The target was a peptide ABC transporter ATP-binding protein from Bacillus.

Target sequence: MKQKVQYDYLFEDELSKNVINDLGGQFKLIFDDFDKNGYLTIYQNKKELEMFLGNHVTTTELANEFTSDYFSTNKNYKVTYKSKPSLFNYERPRTVTKVKKGLFLVKQNDLILEFKYVPEIDGFRISEITYLK

Starting antibody Fv, with heavy chain (HC) and light chain (LC) each numbered sequentially: VH: QVQLQESGPGLVKPSETLSLTCTVSGFSISIAELHWVRQAPGKGLEWLGVIIVGVRTVYNTPFTSRLTISVDTSKNQFSLKLSSVTAADTAVYYCARQLQSYFAHWGQGTLVTVSS VL: EIVLTQSPDFQSVTPKEKVTITCRASQSILSSLHWYQQKPDQSPKLLIKHASELQSGIPSRFSGSGSGTDFTLTINSLEAEDAATYYCQQQFGLRATFGQGTKLEIK

Co-folded model of the target and the binder:
């Protein structure tokens, strides 16, 4: 048996630059998806947005918190945002800190994203967003 | 161990509805993102659509009027129905499970032939 | 709609040589570009995820690079078993697309 595939060890508990960009960049995509009337176009309701975030980008808890904090549904069941938070910019530099195996902090300006390895999906999710002053 | 297996009729007559089922195991279907992909003989892979279980379905644009993807979580199954088929719909049909944005697990594929 | 264009469509190659396959996206998809190998009568097999991250169990002669719109799959020292069709794939939003495929044959 010759050399093991080195990348196997990286994906069990290491956070790659590409995963940071792909997950962190999703928040910008969501806020870029509003029409001229300020309505969300890709996601038809707030539950749909919450489920997308919780299944693709964040933990379930953060998905619920984020959609509750920043989005509302009007009487016609259209989704609009209450306010626009600071968003991760995948094109700008950031600082990555490993807190422990499977847990990383990504800092950019006043924003900190916490990335947590989730064994059930064999991958990372954003588990916390912290805004500094 | 994650497994996906397609099943359904291998022969469908033109103008009828193609119906396939994918049986899954080794992961929670209730939170899954499950895709159908097809491949005509000698051709490339063509994405048909996804069911984000408990949320919604999304279809590739050319199939929006003919394609239905559904799930039965109690049976660990999700299904494809493609109506009004023609010879152009002859293909190997794959089910696949998404992790992040890639297809980590695939079924073995099942050939469906559309012929009189 | 994000179109992925692969190059070349076909390549006949000699074992032990280096092979390069490219995939170009019609708009930036960050690093959300993944590569698959498909042998005749088999399902596609994930090789590389997120542009450059080698999937578990895949030989180290496979590597990927790129970000934004231009991506490359490289096979260093091609082996006979690498004869297959290779696809790139993205799902940068809710919809996925595949490249048209690149077929590699052994001379």
């Amino acid at each position: 048996m010759k050399q093991k595939v080195q990348y196997d060890y990286l994906f069990e508990d290491e956070l790659s630059k590409n995963v940071i960009n792909d997950l962190g960049g999703q928040f910008k995509l969501i806020f870029d998806d509003f029409d001229k009337n300020g309505y969300l176009t890709i996601y038809q309701n707030k539950k749909e947005l919450e489920m997308f975030l919780g299944n693709h980008v964040t933990t379930t808890e953060l998905a619920n918190e984020f959609t509750s904090d920043y989005f509302s549904t009007n009487k016609n069941y259209k989704v609009t945002y209450k306010s626009k938070p600071s968003l991760f910019n995948y094109e700008r530099p950031r600082t990555v800190t490993k807190v422990k195996k499977g847990l990383f902090l990504v800092k950019q300006n006043d924003l900190i994203l916490e990335f947590k390895y989730v064994p059930e999906i064999d991958g990372f999710r954003i588990s916390e967003i912290t805004y500094l002053k | 161990q994650v497994q996906l297996q397609e099943s359904g009729p291998g022969l469908v007559k033109p103008s009828e509805t193609l119906s396939l089922t994918c049986t899954v195991s080794g992961f929670s279907i209730s939170i899954a993102e499950l895709h159908w992909v097809r491949q005509a003989p000698g051709k490339g892979l063509e994405w048909l659509g996804v069911i984000i279980v408990g949320v919604r379905t999304v279809y590739n644009t050319p199939f929006t009027s003919r394609l239905t993807i559904s799930v039965d979580t109690s049976k660990n199954q999700f299904s494809l129905k493609l109506s009004s088929v023609t010879a152009a719909d002859t293909a190997v049909y794959y089910c696949a499970r998404q992790l992040q944005s890639y297809f980590a697990h695939w079924g073995q594929g099942t050939l469906v032939t559309v012929s009189s | 709609e994000i179109v992925l264009t692969q190059s070349p469509d076909f390549q006949s190659v000699t074992p032990k040589e280096k092979v390069t396959i490219t995939c170009r996206a019609s708009q930036s998809i960050l690093s959300s570009l993944h590569w698959y190998q498909q042998k005749p009568d088999q399902s596609p097999k994930l090789l590389i995820k997120h542009a450059s991250e080698l999937q578990s169990g895949i030989p180290s002669r496979f590597s990927g690079s790129g970000s934004g719109t231009d991506f490359t799959l490289t096979i260093n020292s091609l082996e006979a078993e690498d004869a297959a069709t290779y696809y790139c794939q993205q799902q940068f939003g809710l919809r996925a697309t595949f490249g048209q495929g690149t077929k590699l044959e052994i001379k």

Every structure here, and every gain, loss or lack of change in binding, was computed rather than measured.

Modeling suggested that, with HC Q100R, LC L30E and LC E53D, the antibody lost much of its affinity. In the starting design, which served as the reference, HC Gln100 hydrogen-bonded to the backbone of target Phe124, LC Leu30 rested against target Tyr90, and LC Glu53 hydrogen-bonded to target Ser16. The mutant could not be placed reliably, and the loss could not be assigned to one substitution.

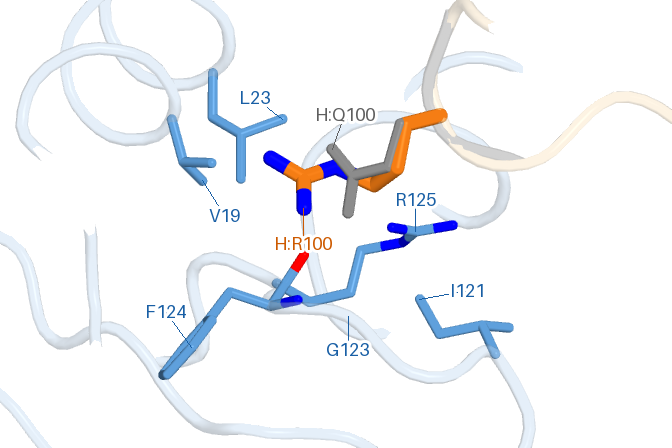
HC Q100R is laid onto the reference pose near target Ile121, Phe124 and Arg125, with the old side chain gray, the new one orange and target residues blue. These views use one predicted model apiece and draw its polar contacts as dashes; the description keeps to bonds found in a majority of the models.

Grafting LC H50Y onto the reference loosened its predicted grip. LC His50 had touched target Val19 and hydrogen-bonded to target Asp22 and, through its own backbone, to target Asn18. The mutant's pose was uncertain, but the larger tyrosine may have been unable to keep the bond to the aspartate.

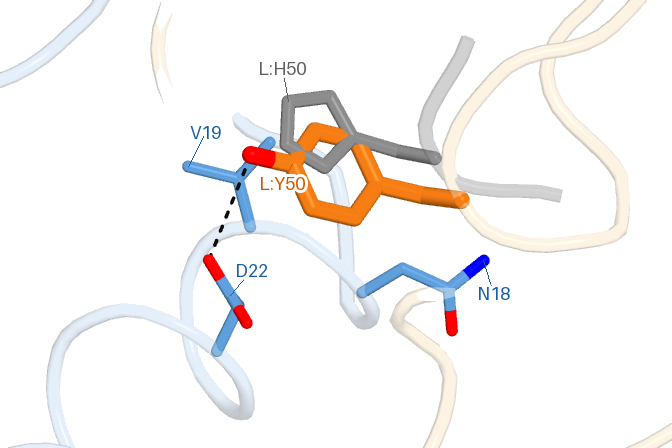
LC H50Y is shown with target Asn18, Val19 and Asp22.

Computed binding for the mutant carrying HC E33Y, R97Y and Q100V seemed far weaker than for the reference. HC Glu33 had hydrogen-bonded to target His56, whereas HC Arg97 only grazed target Glu120. Valine has no amide to replace the bond from HC Gln100 to the target backbone, though without a dependable structure this was just one possible cause.

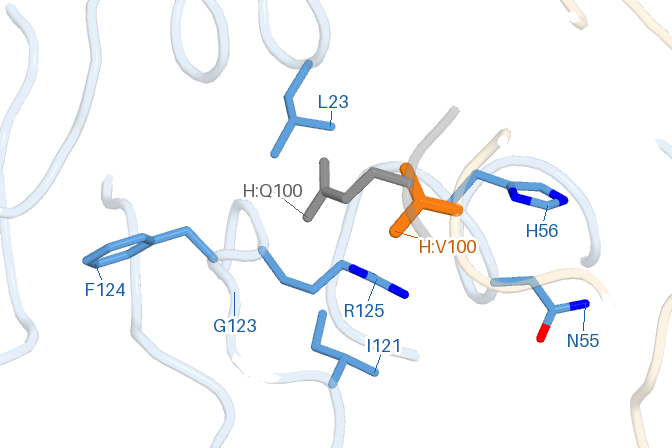
HC Q100V is shown with target His56, Ile121 and Phe124.

For the LC S56F mutant, predicted binding held about steady. The serine had brushed target Asp8, and the phenylalanine lay against target Tyr7. This added aromatic contact apparently counted for little, and the substitution was not kept.

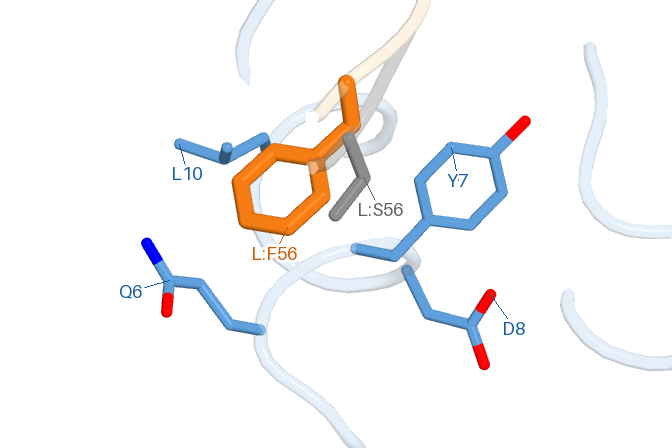
LC S56F is shown with target Tyr7 and Asp8.

Applied together, HC G54R, HC Q100T and LC L54R were predicted to be highly detrimental. Neither HC Gly54 nor LC Leu54 had made lasting contact with the target, and the mutant gave no trustworthy pose. Threonine was probably too short to reach the backbone of target Phe124 as glutamine had, but the two new arginines could also have contributed.

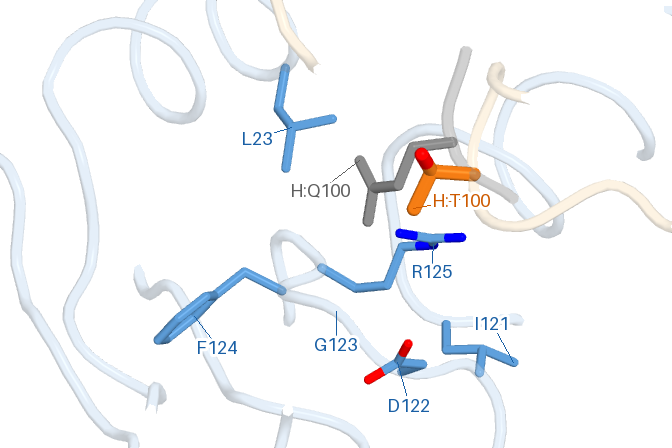
HC Q100T is shown with target Ile121, Gly123 and Phe124.

With LC L30N, modeled binding went down. The asparagine could not be located with confidence, but a small polar amide was plausibly a poor replacement for leucine against the ring of target Tyr90.

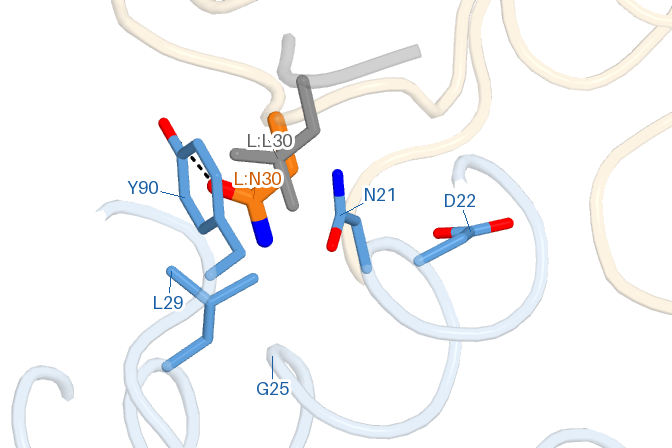
LC L30N is shown with target Gly25, Leu29 and Tyr90.

Modeling suggested that HC L99Y, HC Q100E and LC L30Y cost the antibody a great deal of affinity. HC Leu99 had leaned on target Ile121, and LC Leu30 on target Tyr90, so both tyrosines added bulk at existing contacts. Glutamate has glutamine's shape but normally cannot donate a hydrogen bond, which may have mattered at the backbone of target Phe124. No reliable structure emerged to distinguish these explanations.

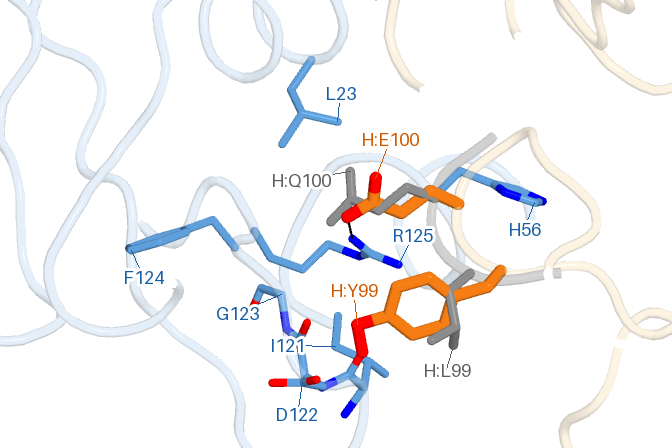
HC Q100E and L99Y are shown with target His56, Ile121 and Phe124.

Introducing LC S31N into the reference greatly loosened its computed hold. LC Ser31 had nestled against target Asn18 and hydrogen-bonded to it, while its backbone bonded to target Asp22. The new arrangement was unresolved, but so large an effect from a modest enlargement suggested little spare room against this target helix.

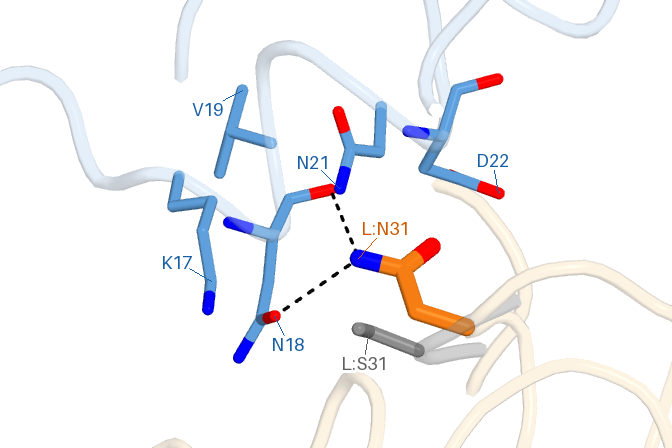
LC S31N is shown with target Asn18, Asn21 and Asp22.

Predicted binding for the mutant with HC Q98P, LC L30F and LC S56Q appeared far stronger, and it became the reference. HC Pro98 gave up the glutamine's hydrogen bond to target His56 and made no steady contact of its own. LC Phe30 reached target Gly25 as well as Tyr90, and LC Gln56 skimmed target Asp122 instead of Asp8. Elsewhere, HC Ser101 gained a hydrogen bond to target Asp22 and LC Ser31 settled against target Asn21 and Asp22, although LC Ser31 and His50 lost their backbone bonds. Proline restricts backbone motion and may have held CDR-H3 in a useful shape, but this mutant could not separate the three substitutions.

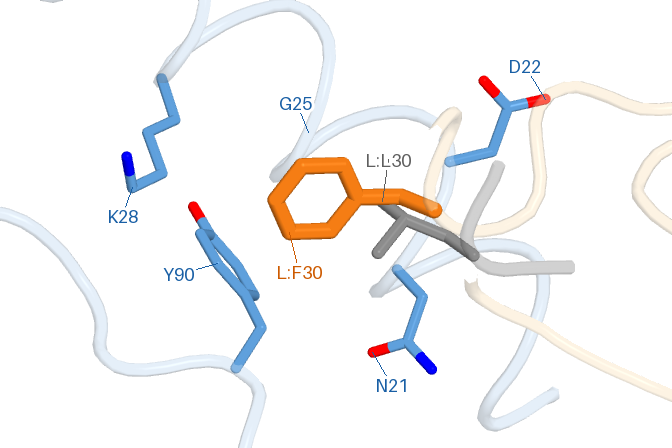
LC L30F is shown with target Gly25 and Tyr90.

For the mutant combining HC R56S, LC S31T and LC S32H, computed binding strength shrank sharply. HC Arg56 had formed a salt bridge with target Glu48 and hydrogen bonds to target Gln44 and the Ile42 backbone. The two LC serines had, between them, bonded to target Asn18, Asp22 and Gln26. The pose was uncertain, and either losing the arginine or crowding the helix could have been responsible.

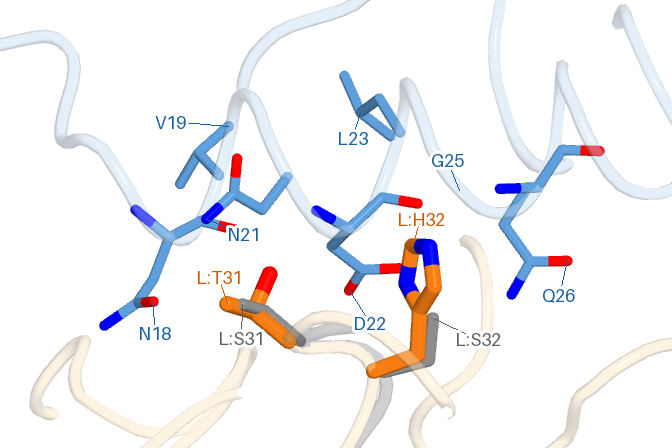
LC S32H and S31T are laid onto the reference pose near target Asn18, Asp22 and Gln26.

Applied to the reference, LC Q91T was predicted to harm binding. The backbone of LC Gln91 had hydrogen-bonded to target Gln26, whereas the threonine kept no stable contact. The antibody shifted, restoring the backbone bonds of LC Ser31 and His50 but costing HC Gln100 its contacts with target His56 and Ile121. The LC glutamine therefore seemed to help position the wider interface.

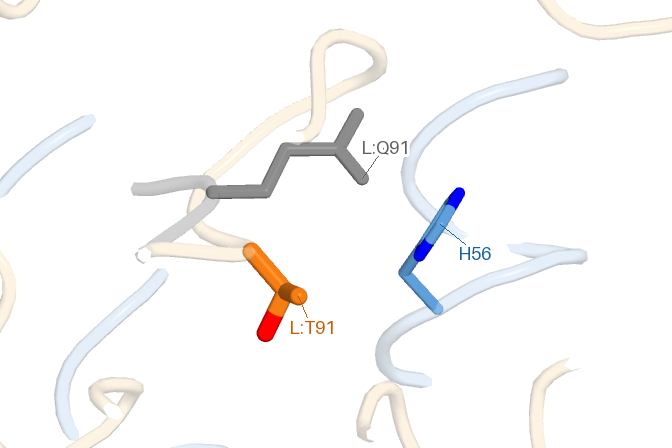
LC Q91T is shown with target His56.

With HC Q100R alone, modeled binding fell steeply. The glutamine had touched target His56 and Ile121 and hydrogen-bonded to target His56 and the Phe124 backbone. Arginine lay against target Val19, Leu23, His56 and Arg125, but made neither bond and brought its positive charge close to that of Arg125. Repulsion and lost hydrogen bonds probably outweighed the new packing.

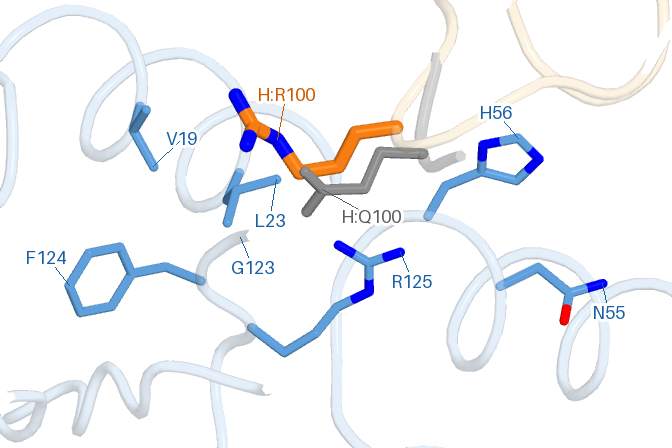
HC Q100R is shown with target Val19, Leu23, His56 and Arg125.

Modeling suggested that, upon HC S101E, LC S52G and LC Q55Y, the antibody lost affinity. HC Glu101 replaced a hydrogen bond to target Asp22 with a like charge beside it. LC Gly52 gave up the serine's bond to target Asn18, and LC Tyr55, at a position previously without steady contact, only grazed target Phe11 and Asp122. The first two substitutions were the likelier causes, although neither was tested alone.

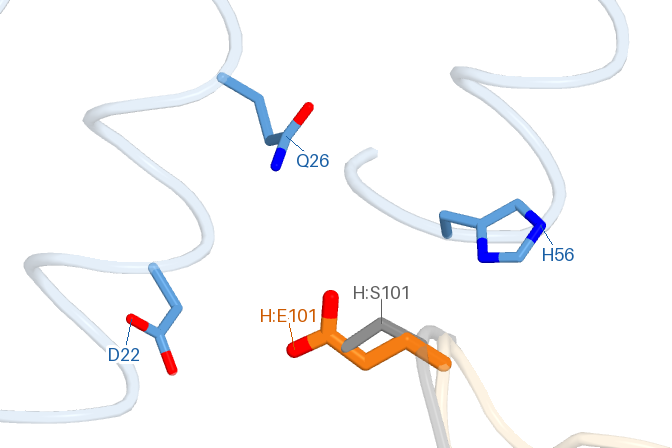
HC S101E is shown with target Asp22, Gln26 and His56.

Grafting LC F30L onto the reference improved its predicted grip, and this mutant became the reference. Phenylalanine had touched target Gly25 and Tyr90, while the restored leucine also reached target Asp22 and Leu29. Next door, LC Ser31 gained hydrogen bonds to target Asp22 and the Asn18 backbone. Leucine seemed to fit the helix well enough to offset losses elsewhere, including the bonds from HC Ser101 to target Asp22 and from HC Arg56 to target Ile42.

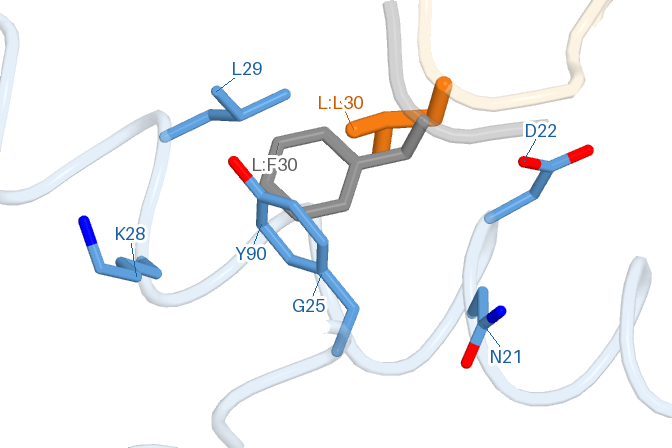
LC F30L is shown with target Asp22, Gly25, Leu29 and Tyr90.

Computed binding for the mutant with HC L99I, LC Q91Y and LC F92W seemed weaker than for the reference. HC Ile99 kept the contact with target Ile121, and LC Tyr91 pressed on target His56, which the glutamine had scarcely reached. LC Trp92 extended the phenylalanine's contact with target Ile42 to Gln26, Leu29 and Phe52. LC Ser31 lost a bond to target Asp22, but the contacts did not clearly explain the decline.

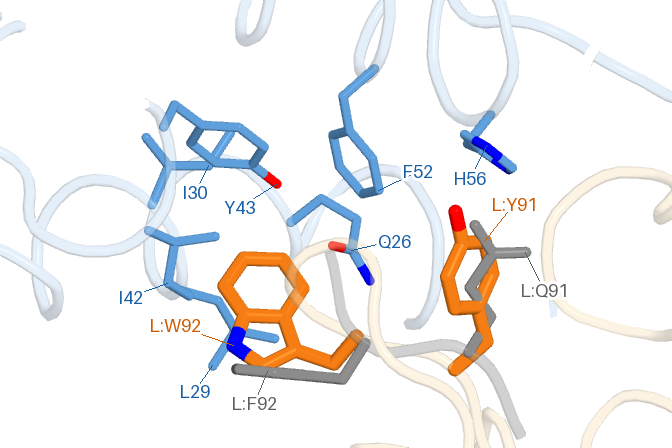
LC F92W and Q91Y are shown with target Leu29, Ile42, Phe52 and His56.

The best design overall was the LC F30L mutant: VH: QVQLQESGPGLVKPSETLSLTCTVSGFSISIAELHWVRQAPGKGLEWLGVIIVGVRTVYNTPFTSRLTISVDTSKNQFSLKLSSVTAADTAVYYCARPLQSYFAHWGQGTLVTVSS VL: EIVLTQSPDFQSVTPKEKVTITCRASQSILSSLHWYQQKPDQSPKLLIKHASELQQGIPSRFSGSGSGTDFTLTINSLEAEDAATYYCQQQFGLRATFGQGTKLEIK

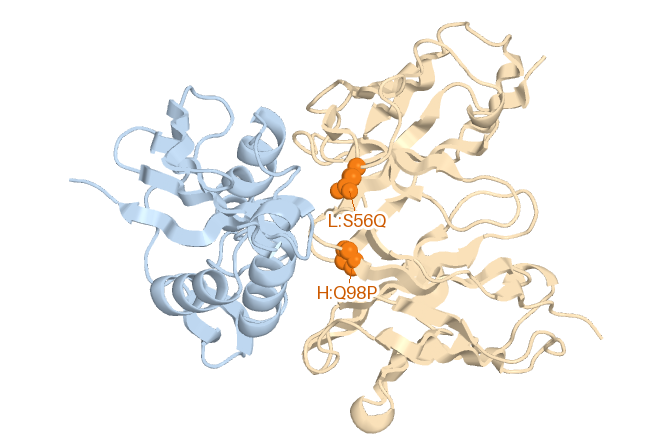
The whole final complex is shown with the target pale blue, the antibody pale orange and the side chains that differ from the start as orange spheres.

This design had a confidently modeled interface and was predicted to bind far better than the start. It differed only by HC Q98P and LC S56Q, with the new glutamine now resting on target Phe11. The gain belonged to that pair, whose separate shares remained unknown.

The predictions favored keeping the small hydrogen-bonding serines at LC 31, 32 and 52, together with LC His50, against target Asn18 and Asp22. Beside them, LC 30 was better served by leucine than by asparagine or phenylalanine. On the HC, they favored Gln100, a neutral amide long enough to reach the backbone of target Phe124. The best design also retained HC Arg56 opposite target Glu48, HC Glu33 at target His56, and the hydrophobic HC Leu99 and LC Phe92 on target Ile121 and Ile42, though none of these was varied alone. The predictions argued against enlarging LC Ser31, replacing LC Gln91, placing like charges near target Arg125 or Asp22, and adding aromatic bulk merely to make more contact.